The target was the YdhG-like domain-containing protein of Sporolactobacillus laevolacticus.

Target sequence: MKPLNEYLKRLEYLNRFGKEQKIWLSAMVTYMRTHFSDWEETTFSQMPTYFYDGKYIAFLAARDHFTFHTSDDEQIRVLKSKLPNAKYGKRCVRVPISDTSAISIFFEVCIGARGQANLSIIRERTKNILNNDSVAKKLLQ

Starting binder sequence: EKFYYYKIKKSNPKFQVVYDFLEDLKEDFIKDDLLKDNYLSFSVEDDVLYIKSTEDLSFFLKHF

Predicted structure:
């Protein structure tokens, strides 16, 4: 099995997904690699998954929804306050695949859980990931 | 088709977190065409979680 980071670098991995799925996956993988570089990246059934010390974050861009998995119950609690109309499992949340405005909420929840103090730098990097990644736009074409 | 099999006893600390993760995924198996090329099933019988998959999950399962 190829390592996830090599697999995700390849254009052929992204070509398996539709336009909306590519937007979600590009944003979320770039975010995790930028802010969770100390976590180990792997895959489960084509789901990017990130591990550190028994903790995990994983996500799936499905046909009609995006699913976010976390081992952190506090992240789920915060998500319920920010996305009250999303559908929740025990440690996951599902939003419509078209609701890409939710991407920034997942970013905020993840960063808040790490306790990082320099929110202005993190917000600027987050905005750049969402709005203008010319490399990601070329991969989606 | 090659299948991989895993067993996790309830006494194993990983049991509950792996089970909960797989339970959260159930809805996605039914609705997600992106997973249709993979087989994944799991069940609990006599306090053992049995997992059957077309993918090698050993690296994934080690991290829990």
């Amino acid at each position: 099995m190829k390592p996830l980071n090599e697999y995700l670098k390849r254009l052929e991995y992204l070509n398996r997904f539709g336009k909306e799925q590519k937007i979600w996956l590009s944003a979320m993988v770039t975010y995790m690699r930028t802010h969770f570089s100390d976590w180990e990246e792997t895959t489960f059934s084509q789901m990017p998954t990130y591990f550190y010390d028994g903790k995990y974050i994983a996500f799936l861009a499905a046909r009609d929804h995006f699913t976010f998995h976390t081992s952190d119950d506090e992240q789920i609690r915060v998500l319920k306050s920010k996305l009250p109309n999303a559908k929740y499992g025990k440690r996951c949340v599902r939003v419509p695949i078209s609701d890409t405005s939710a991407i920034s909420i997942f970013f905020e929840v993840c960063i808040g859980a790490r306790g990082q103090a320099n929110l202005s730098i993190i917000r600027e990097r987050t905005k750049n990931i969402l709005n203008n990644d010319s490399v990601a736009k070329k991969l989606l074409q | 088709e090659k299948f991989y099999y895993y067993k996790i006893k309830k006494s194993n600390p990983k049991f509950q977190v792996v089970y909960d993760f797989l339970e959260d995924l159930k809805e996605d198996f039914i609705k997600d065409d992106l997973l249709k090329d993979n087989y994944l099933s799991f069940s609990v019988e006599d306090d053992v979680l049995y997992i059957k998959s077309t993918e090698d999950l050993s690296f994934f399962l080690k991290h829990f």

Every structure and effect described here was computed rather than measured.

## Step 1: four swaps

The starting binder, as the first parent, received F21M, E27D, D33E and E55K. F21 had packed against the target's F44, M47, Y56, A58 and H69. E27 had formed a salt bridge with target R94, E55 had hydrogen-bonded to the backbone of target S45, and D33 had no steady partner.

There was reason to expect weaker binding, and the parent was kept. M21 retained only target F44 and Y56, while D27 and K55 lost their polar bonds and E33 hardly reached the target. Any of these changes could have contributed.

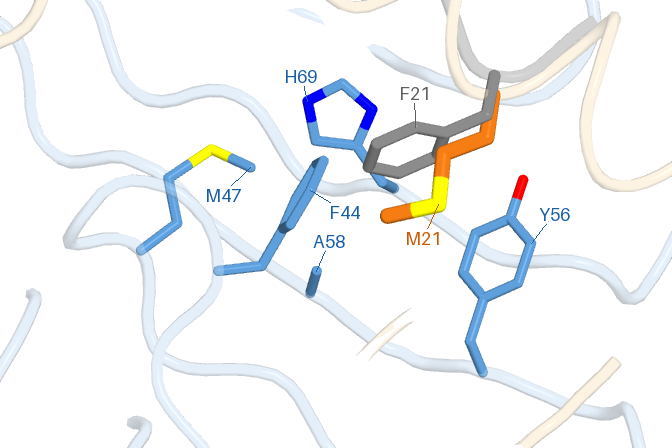
Binder swap F21M, with the old side chain gray, the new one orange, and target F44, M47, Y56, A58 and H69 blue. Dashes in these pictures mark polar contacts in a single prediction; the description keeps to bonds found in a majority of the models.

## Step 2: L35M

Binder L35, a loop residue resting on target S45, became methionine. The variant was predicted to match the parent, which stayed in place. M35 also rested on S45, so a more flexible hydrophobic chain apparently served the same purpose.

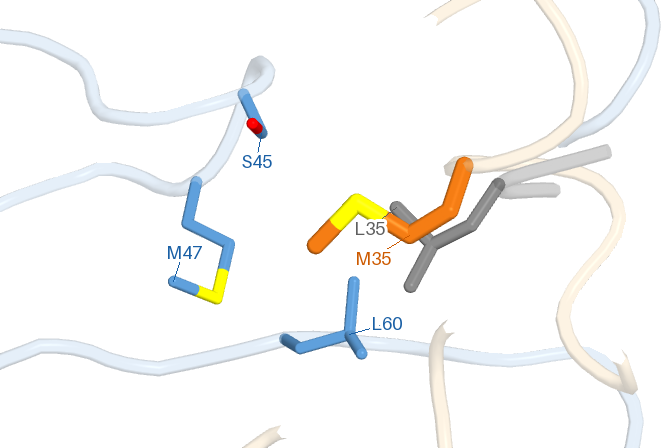
L35M with target S45, M47 and L60.

## Step 3: F60W

In the binder's second helix, F60 had packed against target F44, T49 and F51. Carrying F60W, the binder was expected to attach about as firmly, and the swap was not retained. W60 kept F44 and F51 but lost T49, suggesting that the larger ring fitted without adding useful packing.

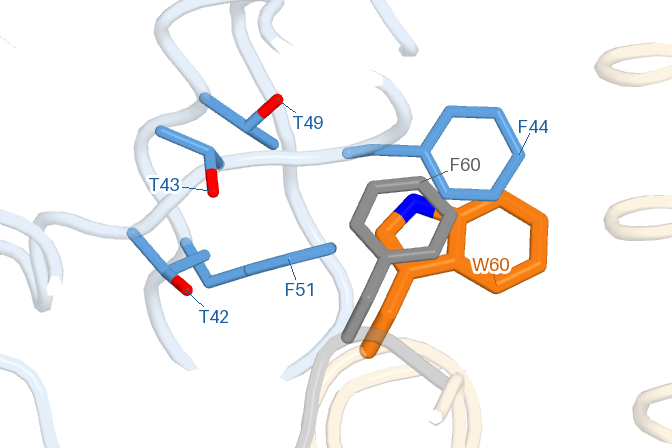
F60W with target T42, T43, F44, T49 and F51.

## Step 4: four swaps

D24E, L35I, N38Q and L40V were made together. D24, in the binder's first helix, had hydrogen-bonded to the backbone of target K90 and R91 and packed on K90 and C92. L35 and N38 had contacted target S45, and L40 had touched target F44.

The predictions pointed to much weaker binding, so the parent stood. E24 kept the bond to K90 but lost that to R91. I35 and Q38 moved from S45 to target Q46, while V40 stayed on F44. Glutamate may have been too long for the backbone site, although its effect was not isolated.

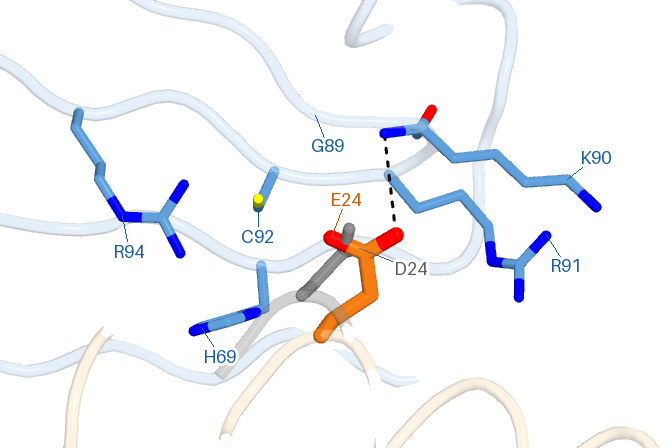
D24E with target H69, G89, K90, R91, C92 and R94.

## Step 5: D24S

The same aspartate, bonded to the target's K90 and R91 backbone, was replaced by serine alone. This binder was predicted to fall far short of the parent and was discarded. S24 hydrogen-bonded to target H69 instead, and the binder shifted on the target. A short, neutral hydroxyl probably could not replace a carboxylate that accepted hydrogen bonds along the loop.

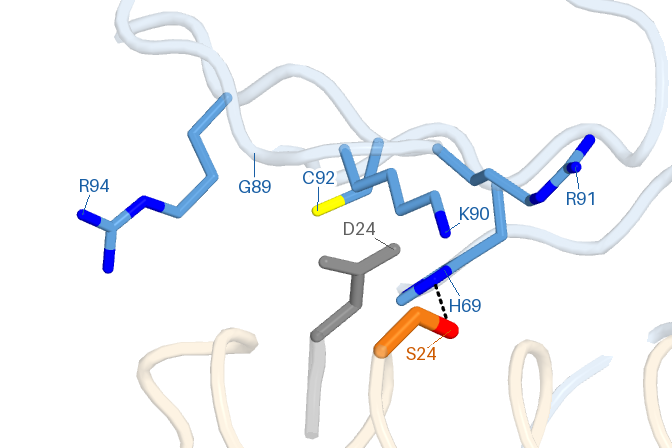
D24S with target H69, G89, K90, R91, C92 and R94.

## Step 6: H63I

H63, at the end of the binder's second helix, had packed against target E40 and F51. With H63I, the binder was expected to attach less firmly, and the parent remained. I63 touched target F51 and Y56 but left E40, and binder F64 lost F51. A branched, wholly nonpolar side chain may have suited this partly charged edge poorly.

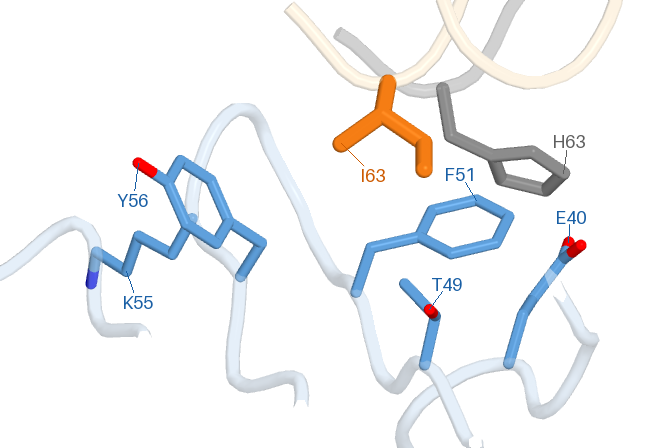
H63I with target E40, T49, F51, K55 and Y56.

## Step 7: four swaps

This step combined V17F, D28E, D32Q and N38T. D28 had packed on target L60, hydrogen-bonded to target H65 and T67, and paired with target R94. V17 had grazed target Y56, D32 had rested on target A62, and N38 had hydrogen-bonded to target S45.

There was reason to expect a loss of affinity, and no swap was carried forward. E28 preserved the aspartate's partners, F17 reached target R91, and Q32 added L60. However, T38 lost its hydrogen bond, and the salt bridge between binder D20 and target K90 disappeared. The added packing apparently did not compensate, though no single swap could be blamed.

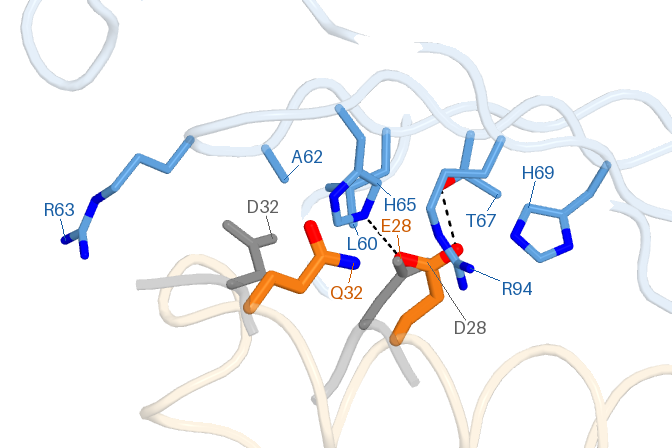
D28E and D32Q with target L60, A62, R63, H65, T67, H69 and R94.

## Step 8: L25I

L25, in the binder's first helix, had packed against target F44, M47 and H69. The binder with L25I was predicted to equal the parent, which was kept. I25 lost H69, and binder F21 lost M47, but both still met F44. Hydrophobic cover of that ring may have mattered more than the exact branching.

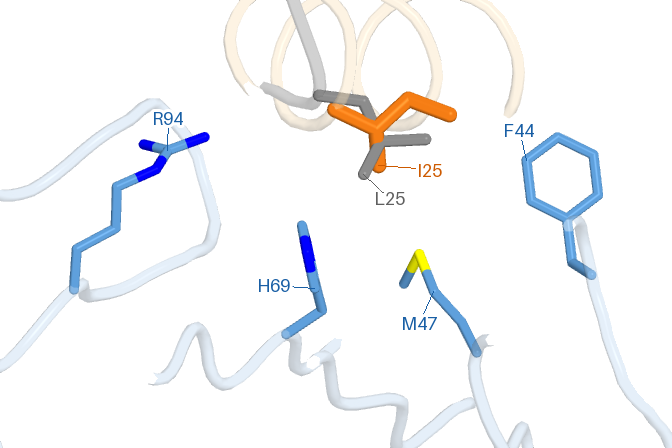
L25I with target F44, M47, H69 and R94.

## Step 9: four swaps

S43K, E55D, F60L and H63K were introduced together. Binder S43 had no steady contact, E55 had bonded to the target's S45 backbone, F60 had packed on target F44, T49 and F51, and H63 on target E40 and F51.

The modelled binder attached with about equal firmness, so the parent was unchanged. Its placement nevertheless shifted. D55 added a hydrogen bond to S45 and packing on F44, binder L60 moved to target Y56, K63 only brushed target D53, and K43 stayed clear. Gains may have offset losses. Histidine at 63 was thus dispensable in this combination, where its replacement was also polar.

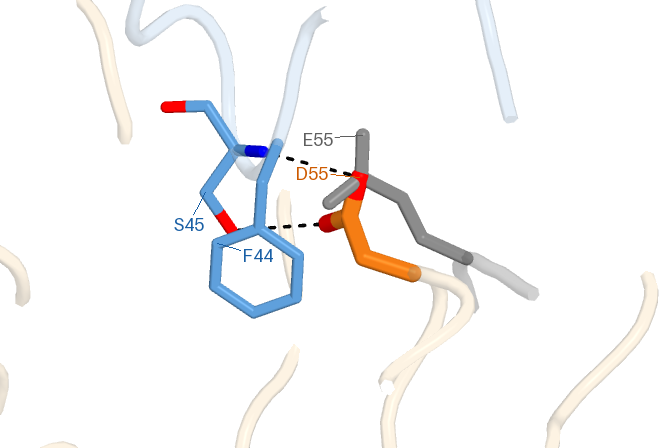
E55D with target F44 and S45, the old binder laid onto the new pose.

## Step 10: D32E

Binder D32, the loop residue on target A62, was lengthened to glutamate. There was reason to expect neither stronger nor weaker binding, and the swap was set aside. E32 added packing on target H65 and a hydrogen bond to the target's R63 backbone, but also approached target D64. Repulsion between the acids may have cancelled the benefit.

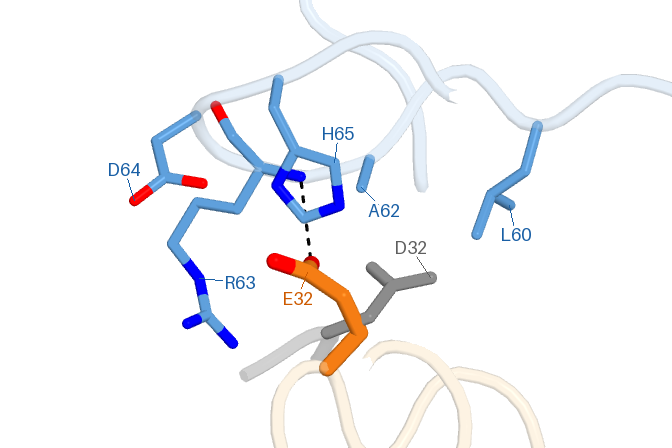
D32E with target L60, A62, R63, D64 and H65.

## Step 11: four swaps

The parent next received Q16N, D32N, L57F and F59Q. D32 had touched target A62 and L57 had packed on target F44, whereas Q16 and F59 had no steady partners.

This binder was predicted to outbind the parent and became the new one. N32 packed on target L60 as well as A62, F57 lay against F44, Q59 touched target M1, and N16 grazed target R91. Binder D24 also gained a bond to the target's C92 backbone. Aromatic packing and the removal of an acid near target D64 were both plausible contributors, but neither was isolated.

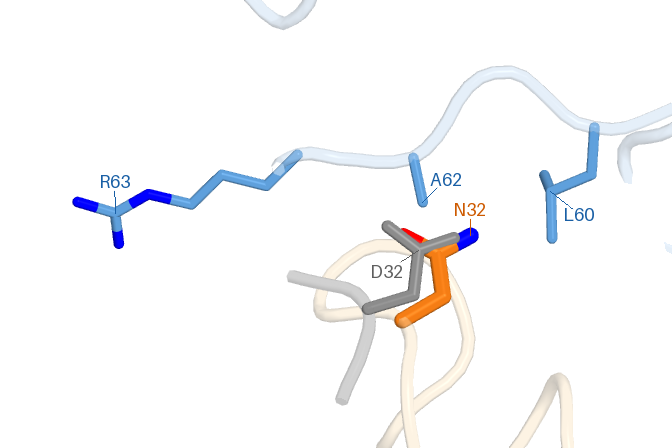
D32N with target L60, A62 and R63.

## Step 12: D20Y

In the new parent's first helix, D20 had packed on target K90 and R91 and formed a salt bridge with R91. Carrying D20Y, the binder was expected to attach far less firmly, and the swap was dropped. Y20 touched only K90, and binder D24 lost its bond to target C92. A new salt bridge from binder E27 to target R94 did not make up the difference, suggesting that the basic loop needed an acid at 20.

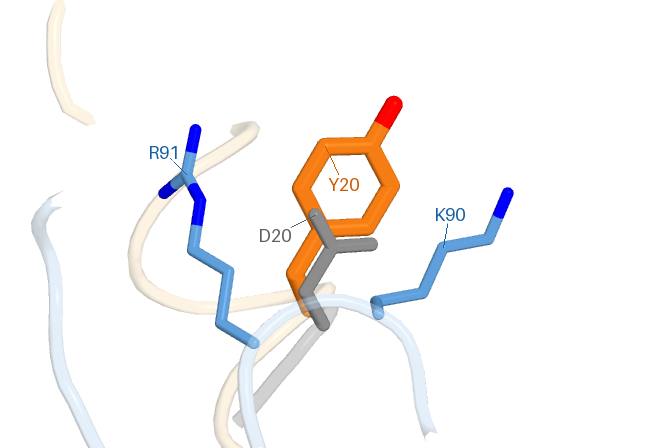
D20Y with target K90 and R91.

## Step 13: D20T

The same aspartate, paired with target R91, was exchanged for threonine. The predictions indicated much weaker binding, leaving the parent in place. T20 still packed on target K90 and R91 but could form no salt bridge, and binder D24 again lost its bond to target C92. Since a small and a large neutral residue fared alike, missing charge was a likelier cause than bulk.

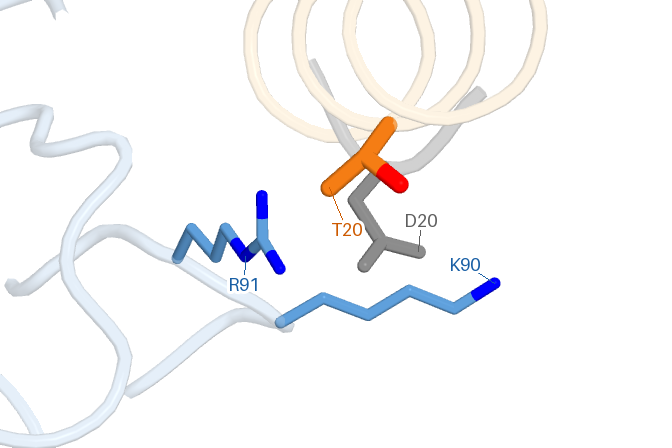
D20T with target K90 and R91.

## Step 14: K31R

K31, in the binder's first helix, had lain close to the similarly charged target R94. The binder with K31R was predicted to match the parent and was not adopted. R31 packed against R94 but remained positive, so any repulsion presumably persisted.

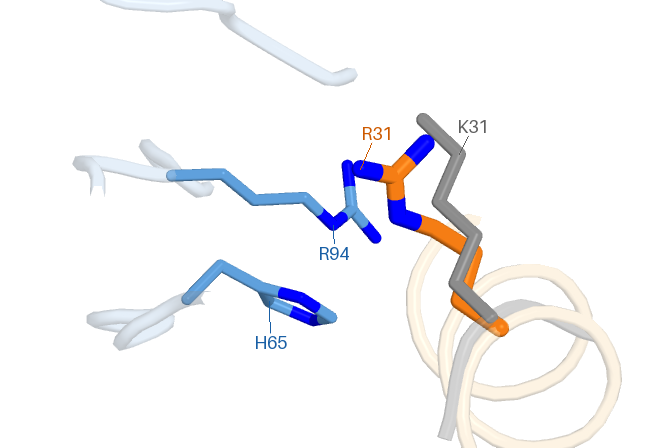
K31R with target H65 and R94.

## Step 15: D28A

In this parent, D28 had packed on target L60, hydrogen-bonded to target H69 and formed a salt bridge with target R94. With D28A, the binder was expected to hold less firmly, and the aspartate was kept. A28 only grazed H69, and binder D24 lost its bonds to target C92 and R94. The carboxylate probably both balanced R94 and helped seat the helix.

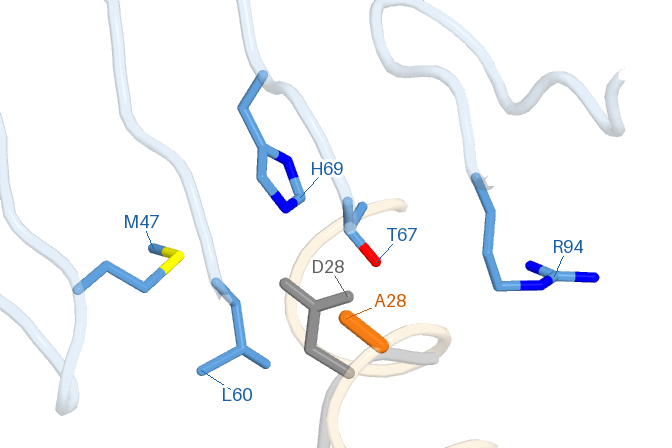
D28A with target M47, L60, T67, H69 and R94.

## Step 16: D24S

D24S was tried again, now in a parent whose D24 bonded to the backbone of target K90, R91 and C92. There was reason to expect far weaker binding, and the parent stood. S24 again turned to target H69, keeping packing on C92 but none of those backbone bonds. The similar result in both parents implied that the aspartate was a central anchor.

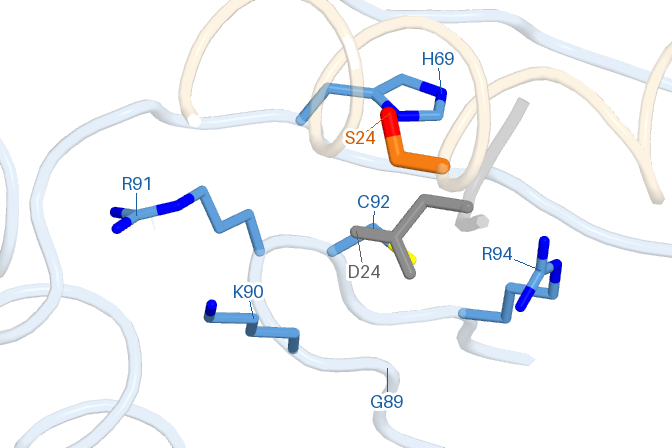
D24S with target H69, G89, K90, R91, C92 and R94.

## Step 17: F57I

F57, in the binder's second helix, had packed against target F44. The binder with F57I was predicted to underperform the parent, so phenylalanine stayed. I57 still touched F44, but binder D24 lost its bond to target C92 and binder D28 its bond to target H69. The ring may have fitted F44 better than an aliphatic chain. This supported a role for L57F in step 11 without proving it, since leucine itself was not restored.

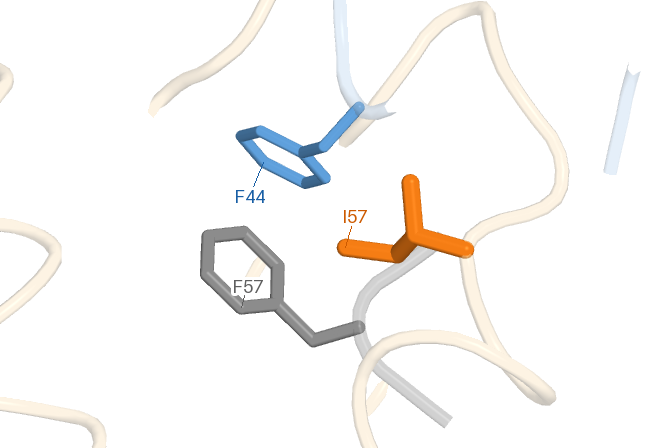
F57I with target F44.

## Step 18: F64L

The binder's C-terminal F64 had packed on target G54 and Y56. Carrying F64L, the binder was expected to attach more firmly, and it became the parent. L64 kept both partners, binder H63 gained a hydrogen bond to target E40, and binder E55 lost one to the target's S45 backbone. The smaller side chain may have let the helix end settle more favorably.

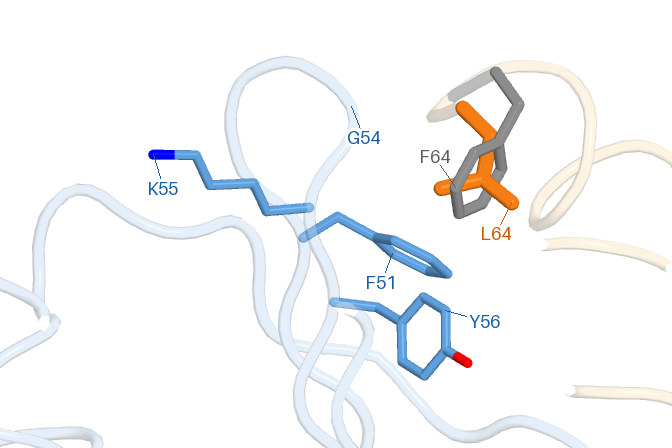
F64L with target F51, G54, K55 and Y56.

## Step 19: V18I

V18, in the binder's first helix, had made no steady contact with the target. There was reason to expect that V18I strengthened binding, and it was carried forward. I18 made no steady contact either, so the interface did not explain the gain. Better packing within the binder was one possibility.

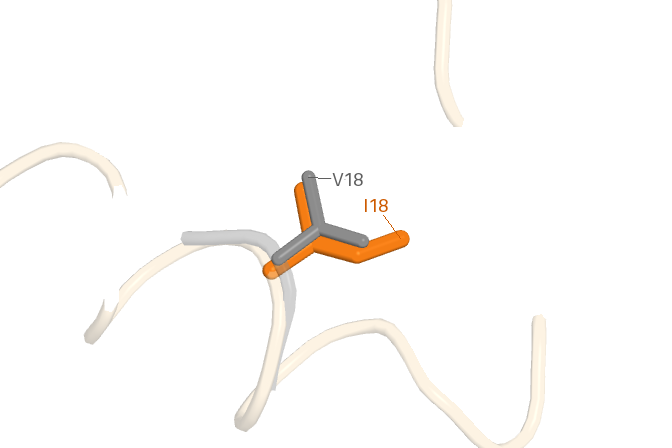
Binder swap V18I, with no target residue close enough to be drawn.

## The resulting binder

The best design carried Q16N, V18I, D32N, L57F, F59Q and F64L. It was predicted to bind far better than the starting binder, and its interface was modelled with confidence.

Final binder sequence: EKFYYYKIKKSNPKFNVIYDFLEDLKEDFIKNDLLKDNYLSFSVEDDVLYIKSTEDFSQFLKHL

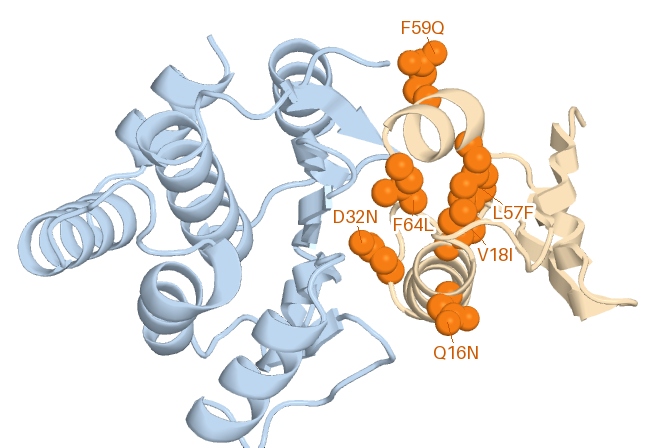
The final complex, with the target pale blue, the binder pale orange, and side chains that differ from the start as orange spheres.

The predictions favored a row of aspartates along the binder's first helix. D20 paired with target R91, D24 gripped the target backbone from K90 to C92, and D28 engaged target H69 and R94. Neutral replacements were predicted to be very costly at 20 and 24 and plainly costly at 28. Glutamate at 24 or 28 appeared only in combinations that fared worse.

Beside these acids, the predictions favored hydrophobic cover of target F44, M47, F51 and Y56 by binder F21, L25, F57 and F60. Isoleucine was tolerated at 25 and tryptophan at 60, but isoleucine was disfavored at 57 and 63. The preferred C-terminus placed H63 by target E40 and leucine at 64 on target Y56, while isoleucine helped at 18, away from the interface. Polar N38 and E55 bonded to target S45, and neutral N32 lay on target L60 and A62, though their separate contributions remained uncertain. Above all, the predictions argued against giving up a carboxylate facing the target's basic patch, even where new contacts appeared in its place.